Researcher: The target is a DUF4351 domain-containing protein from Ktedonobacter sp., and the site lies mainly on helices in its C-terminal half. The binder is a nanobody, numbered sequentially along its chain rather than by an antibody scheme.

Target sequence: MFDKLLEEDERVIALMAEREERGRIKGEVRGKAELLTTIIEIRFPTLAEKAHSKLQHVKRLREFDQLARLVVTAPDENALRWVLDIW

Starting nanobody: QVQLVESGGGLVQPGGSLRLSCAASGFALSDSISSWVRQAPGEGFEWVSSIFDDGVIRDGDSAKGRFTTSRDDAKNTLYLQMSNLQPEDTGVYYCATIILDEDRPPRFSWGQGTQVTVSS

Predicted complex (target, then binder):
């Protein structure tokens, strides 16, 4: 619940919204990276360490959407290794 | 039907240059993530470089400073300009694509490869 000062100060309201949005995005990125790592571990266990290392450096939500499609559809281990290499 | 045809390989001396081409048909390269991948005899595949559908280029360690990837959307052709070639660059170079389509799953395709031999 916002206190009255926050409702009346546009600068404070904007800063709090910005911090909340950064926190939401950070959590969503972490969740997507964990999900993709799990999928890769199931599909091609030998790539699990590479996936963990590479995906923790991906910061944009849109990149995860593209990655998810490729992770699910890669036909074999070499194709998925290639996908992880180019990210 | 999807087709990728590589060309431009050959025998060169160390320090030499080659330009590889990959002519694509059956899809637009601008709707794909396109890559050069190479394989030396008895080794696994090594990613060389990629160009994304939006034109962003990413290079592997072997390509940085020596190889330039480009795409001509009008000719639907992917290029790899290689310079200062060394014997360790010897191998078969493949054009590889991931075709992006909103109404079907991504499709992975490879060309037949073109041989590059760097030998004195």
């Amino acid at each position: 619940m916002f206190d009255k000062l926050l409702e009346e100060d546009e600068r404070v309201i904007a800063l709090m919204a910005e911090r909340e949005e950064r926190g939401r995005i950070k959590g969503e990125v972490r969740g997507k990276a964990e999900l993709l790592t799990t999928i890769i571990e199931i599909r091609f266990p030998t790539l699990a360490e590479k996936a963990h290392s590479k995906l923790q450096h991906v910061k944009r939500l849109r990149e995860f959407d593209q990655l998810a499609r490729l992770v699910v559809t890669a036909p074999d281990e070499n194709a998925l290794r290639w996908v992880l290499d180019i990210w | 039907q999807v087709q990728l045809v590589e060309s431009g390989g050959g025998l060169v001396q160390p320090g030499g240059s080659l330009r590889l081409s990959c002519a694509a048909s059956g899809f637009a390269l601008s709707d794909s993530i396109s890559s050069w991948v190479r394989q030396a005899p008895g080794e696994g595949f090594e990613w060389v470089s990629s160009i994304f559908d939006d034109g962003v280029i990413r290079d592997g360690d072997s390509a940085k400073g020596r190889f330039t990837t480009s795409r001509d959307d009008a000719k639907n052709t992917l290029y790899l300009q290689m310079s200062n070639l060394q014997p360790e660059d010897t191998g078969v170079y493949y054009c590889a694509t991931i075709i992006l389509d909103e109404d079907r799953p991504p499709r992975f395709s490879w060309g037949q490869g073109t041989q590059v031999t760097v030998s004195s």

How do they meet?

Modeller: Nanobody W47 and CDR3 residues I98, P106 and F108 cover a largely hydrophobic target patch that includes L70, T73, W82, V83 and I86. The structures and every effect on binding are computed from a predicted interface, not measured.

Researcher: With that nanobody as the parent sequence, what does F108Y do?

Modeller: The design ranks about the same. Tyrosine keeps phenylalanine's contacts with target P75, A79, W82 and V83, though not T73 and A74, so the added hydroxyl seems tolerated. Only substitutions from higher-ranking designs carry forward, so the parent sequence stays.

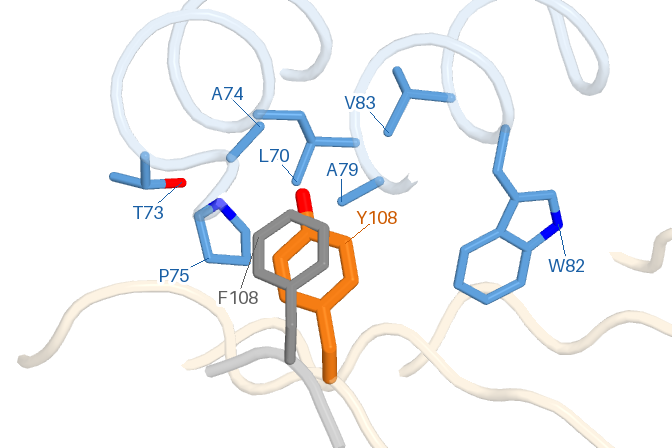
F108Y, with the old side chain gray, the new one orange and target residues, including W82 and V83, blue. The close-ups each come from a single predicted structure, whose polar contacts are dashed; a bond that most other predictions lack is treated as absent in the text.

Researcher: What about R58Q/I98K/F108I?

Modeller: It is predicted to bind worse. In the parent sequence, R58 hydrogen-bonds to the target's I86 backbone, while I98 lies against target L70 and W82, with F108 alongside. No reliable pose emerges for this design. Putting a charge in that greasy patch may hurt, but the substitutions cannot be separated.

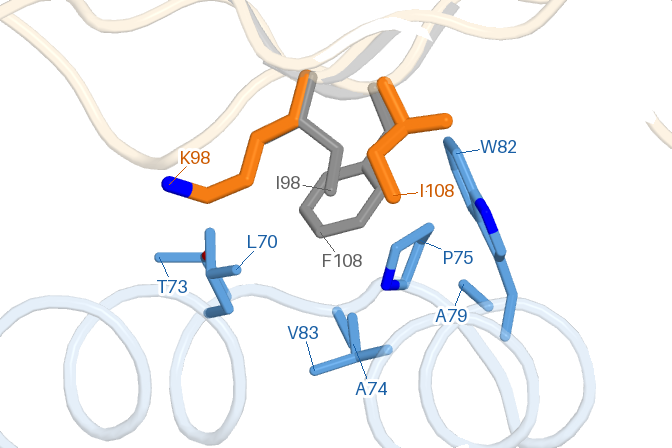
F108I and I98K overlaid on the parent pose, near target L70, W82 and V83.

Researcher: And S35W/F52L/P106T?

Modeller: The modelled interaction gets weaker. Originally, nanobody S35 hydrogen-bonds to target W82, F52 touches target W87, and P106 rests on target R69, L70 and T73. The new arrangement is uncertain, so crowding by the bulky tryptophan is only one possibility.

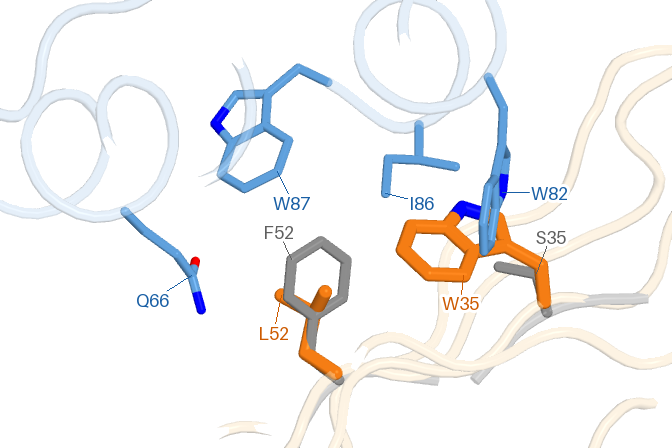
S35W and F52L overlaid on the parent pose, near target W82 and W87.

Researcher: How does R58H/I98R/D101N fare?

Modeller: It ranks lower. A positive charge again replaces nanobody I98, and the other substitutions alter residues that hydrogen-bond to target I86 and R69. Without a dependable pose, the cause stays open.

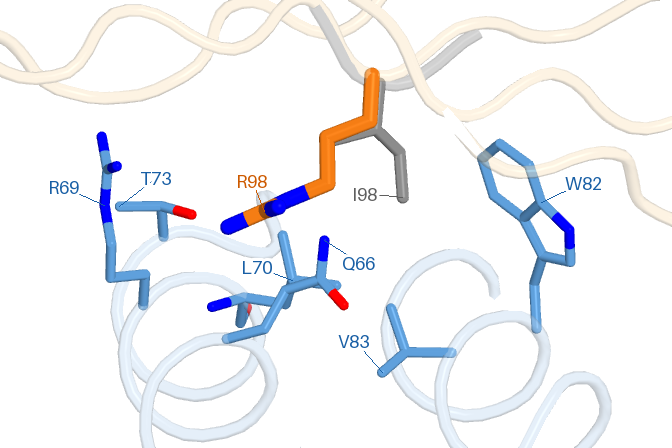
I98R overlaid on the parent pose, near target L70 and W82.

Researcher: What happens with I33Y, in CDR1?

Modeller: Predicted binding is essentially unchanged. Isoleucine only grazes target Q66, L70 and I86, whereas the larger tyrosine settles against these and W87. The extra contact brings no clear benefit, and the parent sequence stays.

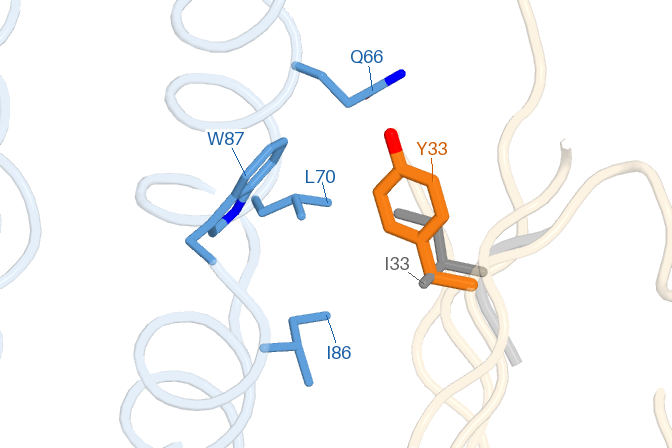
I33Y beside target Q66, L70, I86 and W87.

Researcher: And F52Y/R58Y/F108K?

Modeller: This design is predicted to bind worse. It alters the CDR2 residues touching target W87 and I86, and replaces the ring lying on target W82 and V83 with lysine. That charge plausibly suits the patch poorly, though no trustworthy pose shows it, and the other substitutions may contribute.

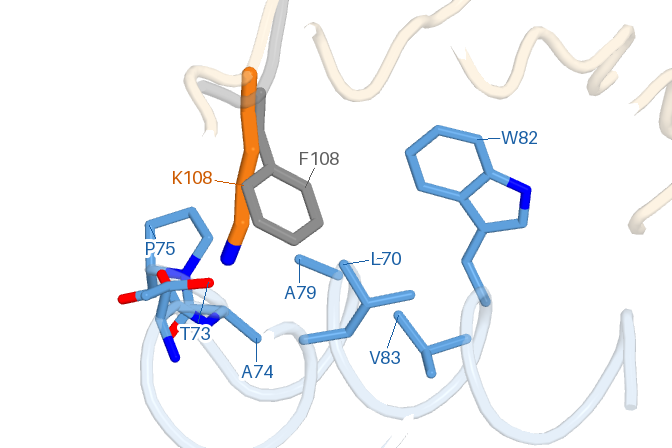
F108K overlaid on the parent pose, near target A79, W82 and V83.

Researcher: What does R104Q do?

Modeller: The ranking hardly moves, so it is not kept. Both arginine and glutamine hydrogen-bond to target R69 through their backbone, which may explain why this side-chain swap matters little.

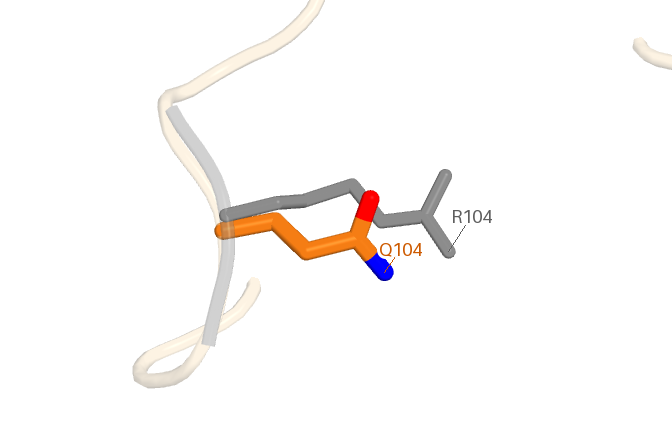
R104Q, with no target residue close enough to draw.

Researcher: And D101W?

Modeller: The modelled interaction stays about as strong. Aspartate's backbone hydrogen bond to target R69 disappears, and tryptophan only brushes that residue, while nanobody I33 gains contact with target W87. The parent sequence is still the starting one.

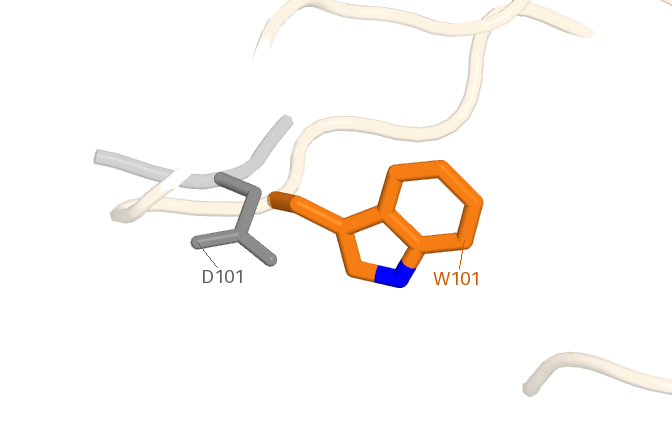
D101W, with no target residue within drawing distance.

Researcher: What about I33Y/L100F/F108Y?

Modeller: It ranks far higher and becomes the parent sequence. Where nanobody L100 merely skimmed target Q66, F100 lies against Q66, L70 and W87. Nanobody Y33 replaces glancing contacts with packing against target I86 and W87 and a hydrogen bond to the I86 backbone. Nanobody Y108 leaves target T73, A74, P75 and A79, and now covers L70, W82 and V83.

Elsewhere, nanobody D53 gains a salt bridge to target R62 and a hydrogen bond to target Q66, while nanobody S35 loses its hold on target W82. Neither tyrosine helps alone, so the gain may come from L100F or from the aromatic rings fitting together.

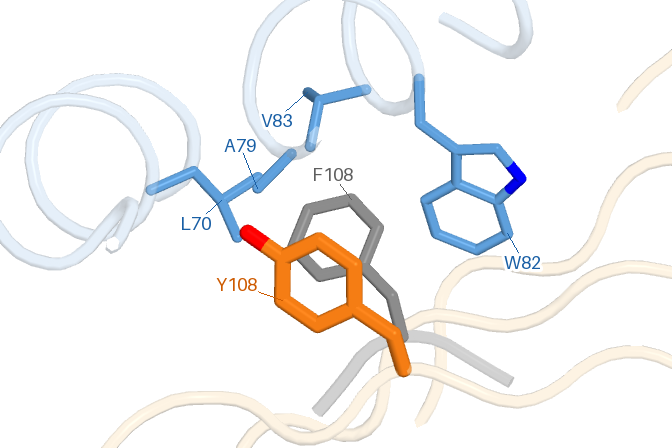
F108Y, with the old nanobody overlaid on the new pose, near target L70, A79, W82 and V83.

Researcher: What does D101W do in this parent sequence?

Modeller: Here it is predicted to bind better, and it carries forward. Aspartate and tryptophan both make a backbone hydrogen bond to target R69, so the contacts do not explain the gain. Since the same substitution is neutral in the starting nanobody, its value appears to depend on the surrounding sequence.

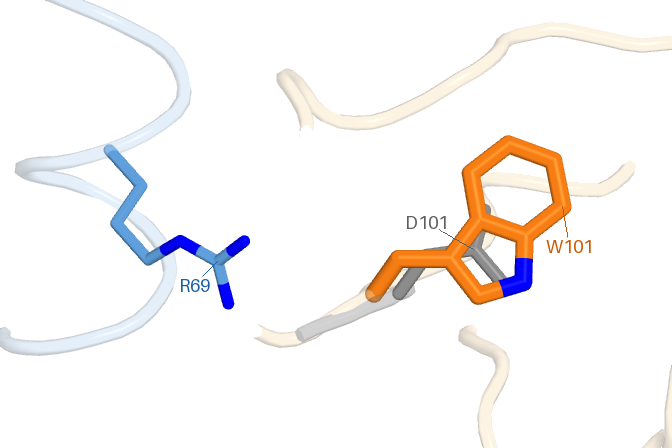
D101W beside target R69.

Researcher: And P106I?

Modeller: The modelled interaction gets much weaker. Proline nestles against target R69, L70 and T73, whereas isoleucine finds no lasting contact. Nanobody W47 and S50 lose hydrogen bonds to the target's I86 backbone, although nanobody S35 gains one. Proline's rigid ring may both fit this surface and hold CDR3 in shape.

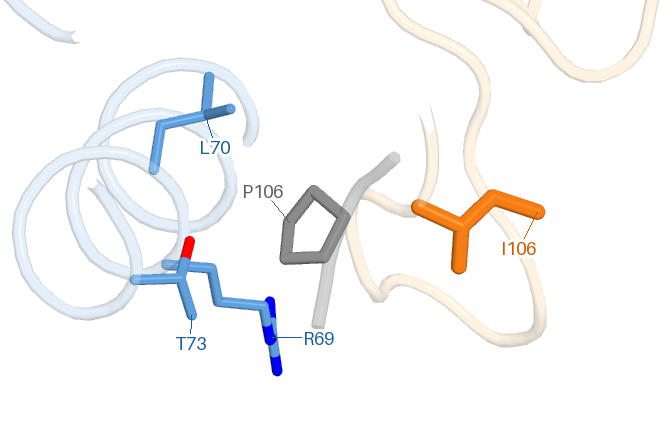
P106I beside target R69, L70 and T73.

Researcher: How about Y33N/R104E/Y108P?

Modeller: That design ranks lower. Nanobody N33 hydrogen-bonds to target Q66 but gives up tyrosine's contacts with I86 and W87. Nanobody P108 keeps target W82 but loses V83, while E104 retains the backbone bond to target R69. Lost aromatic packing is a plausible cause, though the charge reversal could also matter.

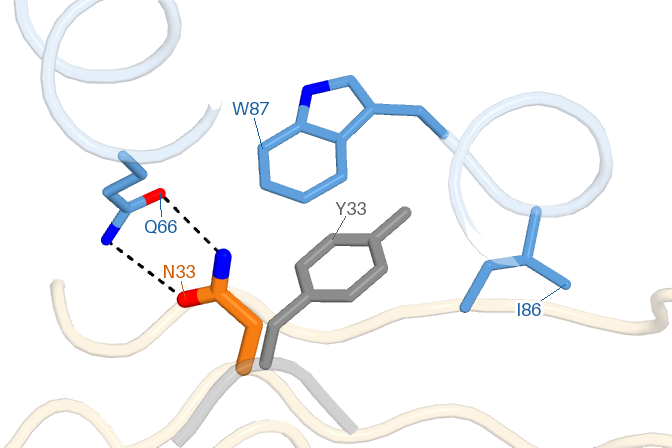
Y33N beside target Q66, I86 and W87.

Researcher: What comes of F52M/R58Y/R104P?

Modeller: It is predicted to bind far worse. In the parent sequence, F52 touches target E63 and W87, R58 hydrogen-bonds to the W87 backbone, and R104's backbone bonds to target R69. The design cannot be placed reliably. Proline might distort CDR3, or the CDR2 substitutions might loosen the hold on target W87.

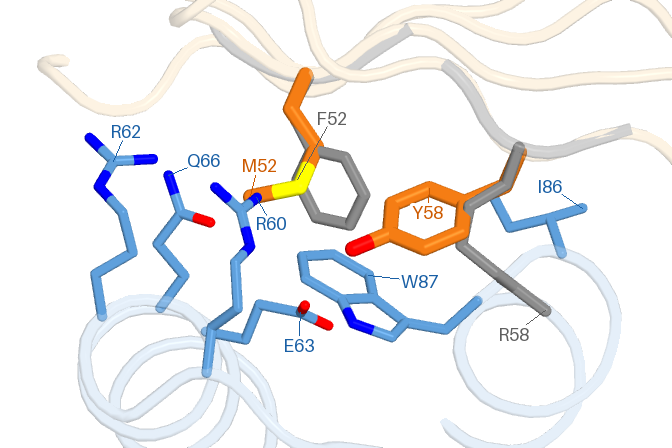
F52M and R58Y overlaid on the parent pose, near target R60, E63 and W87.

Researcher: And D53N?

Modeller: It ranks far lower. Aspartate forms a salt bridge with target R62 and hydrogen-bonds to Q66, while asparagine yields no convincing pose. The side chains are similar in size, which points to the negative charge as the important feature.

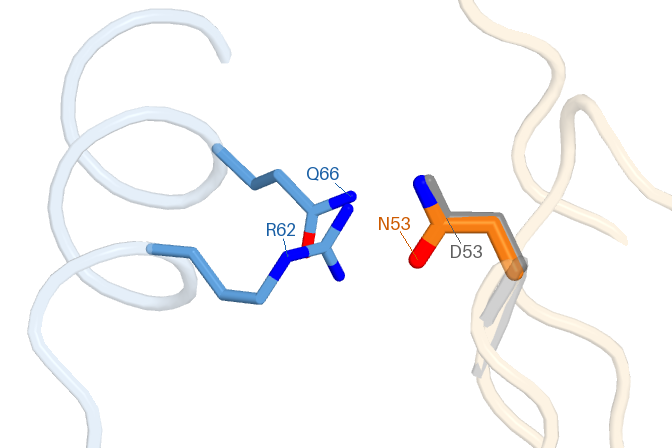
D53N overlaid on the parent pose, near target R62 and Q66.

Researcher: What about S50K/D54N/R104T?

Modeller: The modelled interaction becomes far weaker. Beforehand, nanobody S50 hydrogen-bonds to the target's I86 backbone, D54 forms salt bridges with target R60 and R62, and R104's backbone bonds to target R69. The new contacts are uncertain. Crowding by lysine and loss of the acidic charge are both plausible, but neither is isolated.

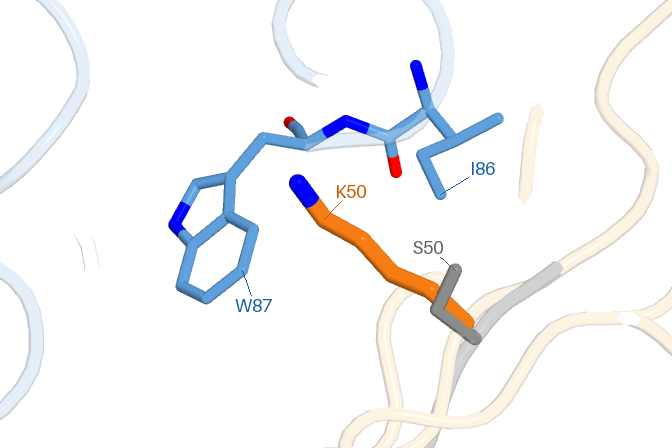
S50K overlaid on the parent pose, near target I86 and W87.

Researcher: And A96W/F100N/Y108I?

Modeller: This one ranks much lower. In the parent sequence, A96 sits lightly by target W82, F100 covers target Q66 and L70, and Y108 covers target W82 and V83. Now the nanobody shifts: W96 meets target L5, E8 and V12, I108 meets E8, and N100 has no consistent partner. Added bulk and lost rings may together spoil the original fit.

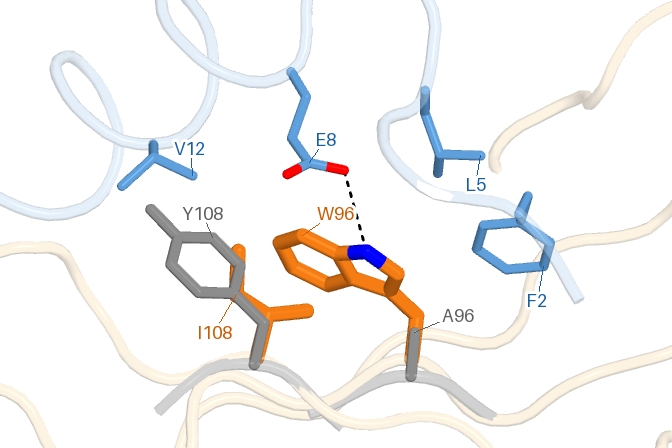
Y108I and A96W, with the old nanobody overlaid on the new pose, near target F2, L5, E8 and V12.

Researcher: What does I98K do alone?

Modeller: The design is predicted to bind much worse. Isoleucine rests against target L70, and with lysine no credible pose is found. The likely cost is burying a charge against a hydrophobic surface, consistent with both earlier designs carrying lysine or arginine here.

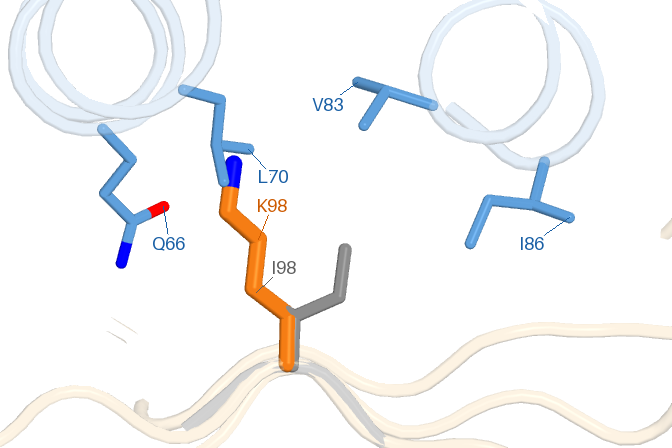
I98K overlaid on the parent pose, near target Q66, L70, V83 and I86.

Researcher: Which design is best overall?

Modeller: The one carrying I33Y/L100F/D101W/F108Y. It ranks far higher than the start, with moderate confidence in its predicted interface.

Its sequence: QVQLVESGGGLVQPGGSLRLSCAASGFALSDSYSSWVRQAPGEGFEWVSSIFDDGVIRDGDSAKGRFTTSRDDAKNTLYLQMSNLQPEDTGVYYCATIIFWEDRPPRYSWGQGTQVTVSS

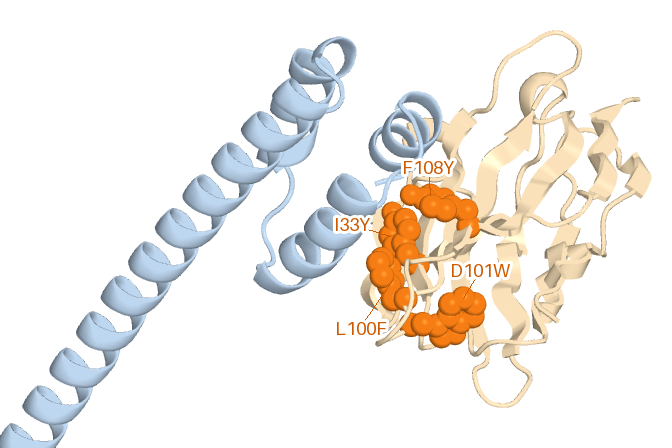
The whole final complex, with the target pale blue, the nanobody pale orange and the substituted side chains as orange spheres.

Researcher: So what does this target want from a binder?

Modeller: The predictions favor hydrophobic cover over target L70, W82, V83, I86 and W87. On the nanobody, that means aromatic rings at 33, 100 and 108, supported as a group, a nonpolar side chain at 98, and proline at 106. Tryptophan at 101 helps once those rings are present.

They also favor acidic CDR2 residues facing target R60 and R62, with direct evidence for nanobody D53 and less certain support for D54. Nanobody Y33, W47, S50 and R58 add hydrogen bonds to the target's C-terminal backbone. The predictions argue against a positive charge at nanobody position 98, neutralizing D53 or swapping P106 for isoleucine, and, more tentatively, against stripping aromatic rings from the interface.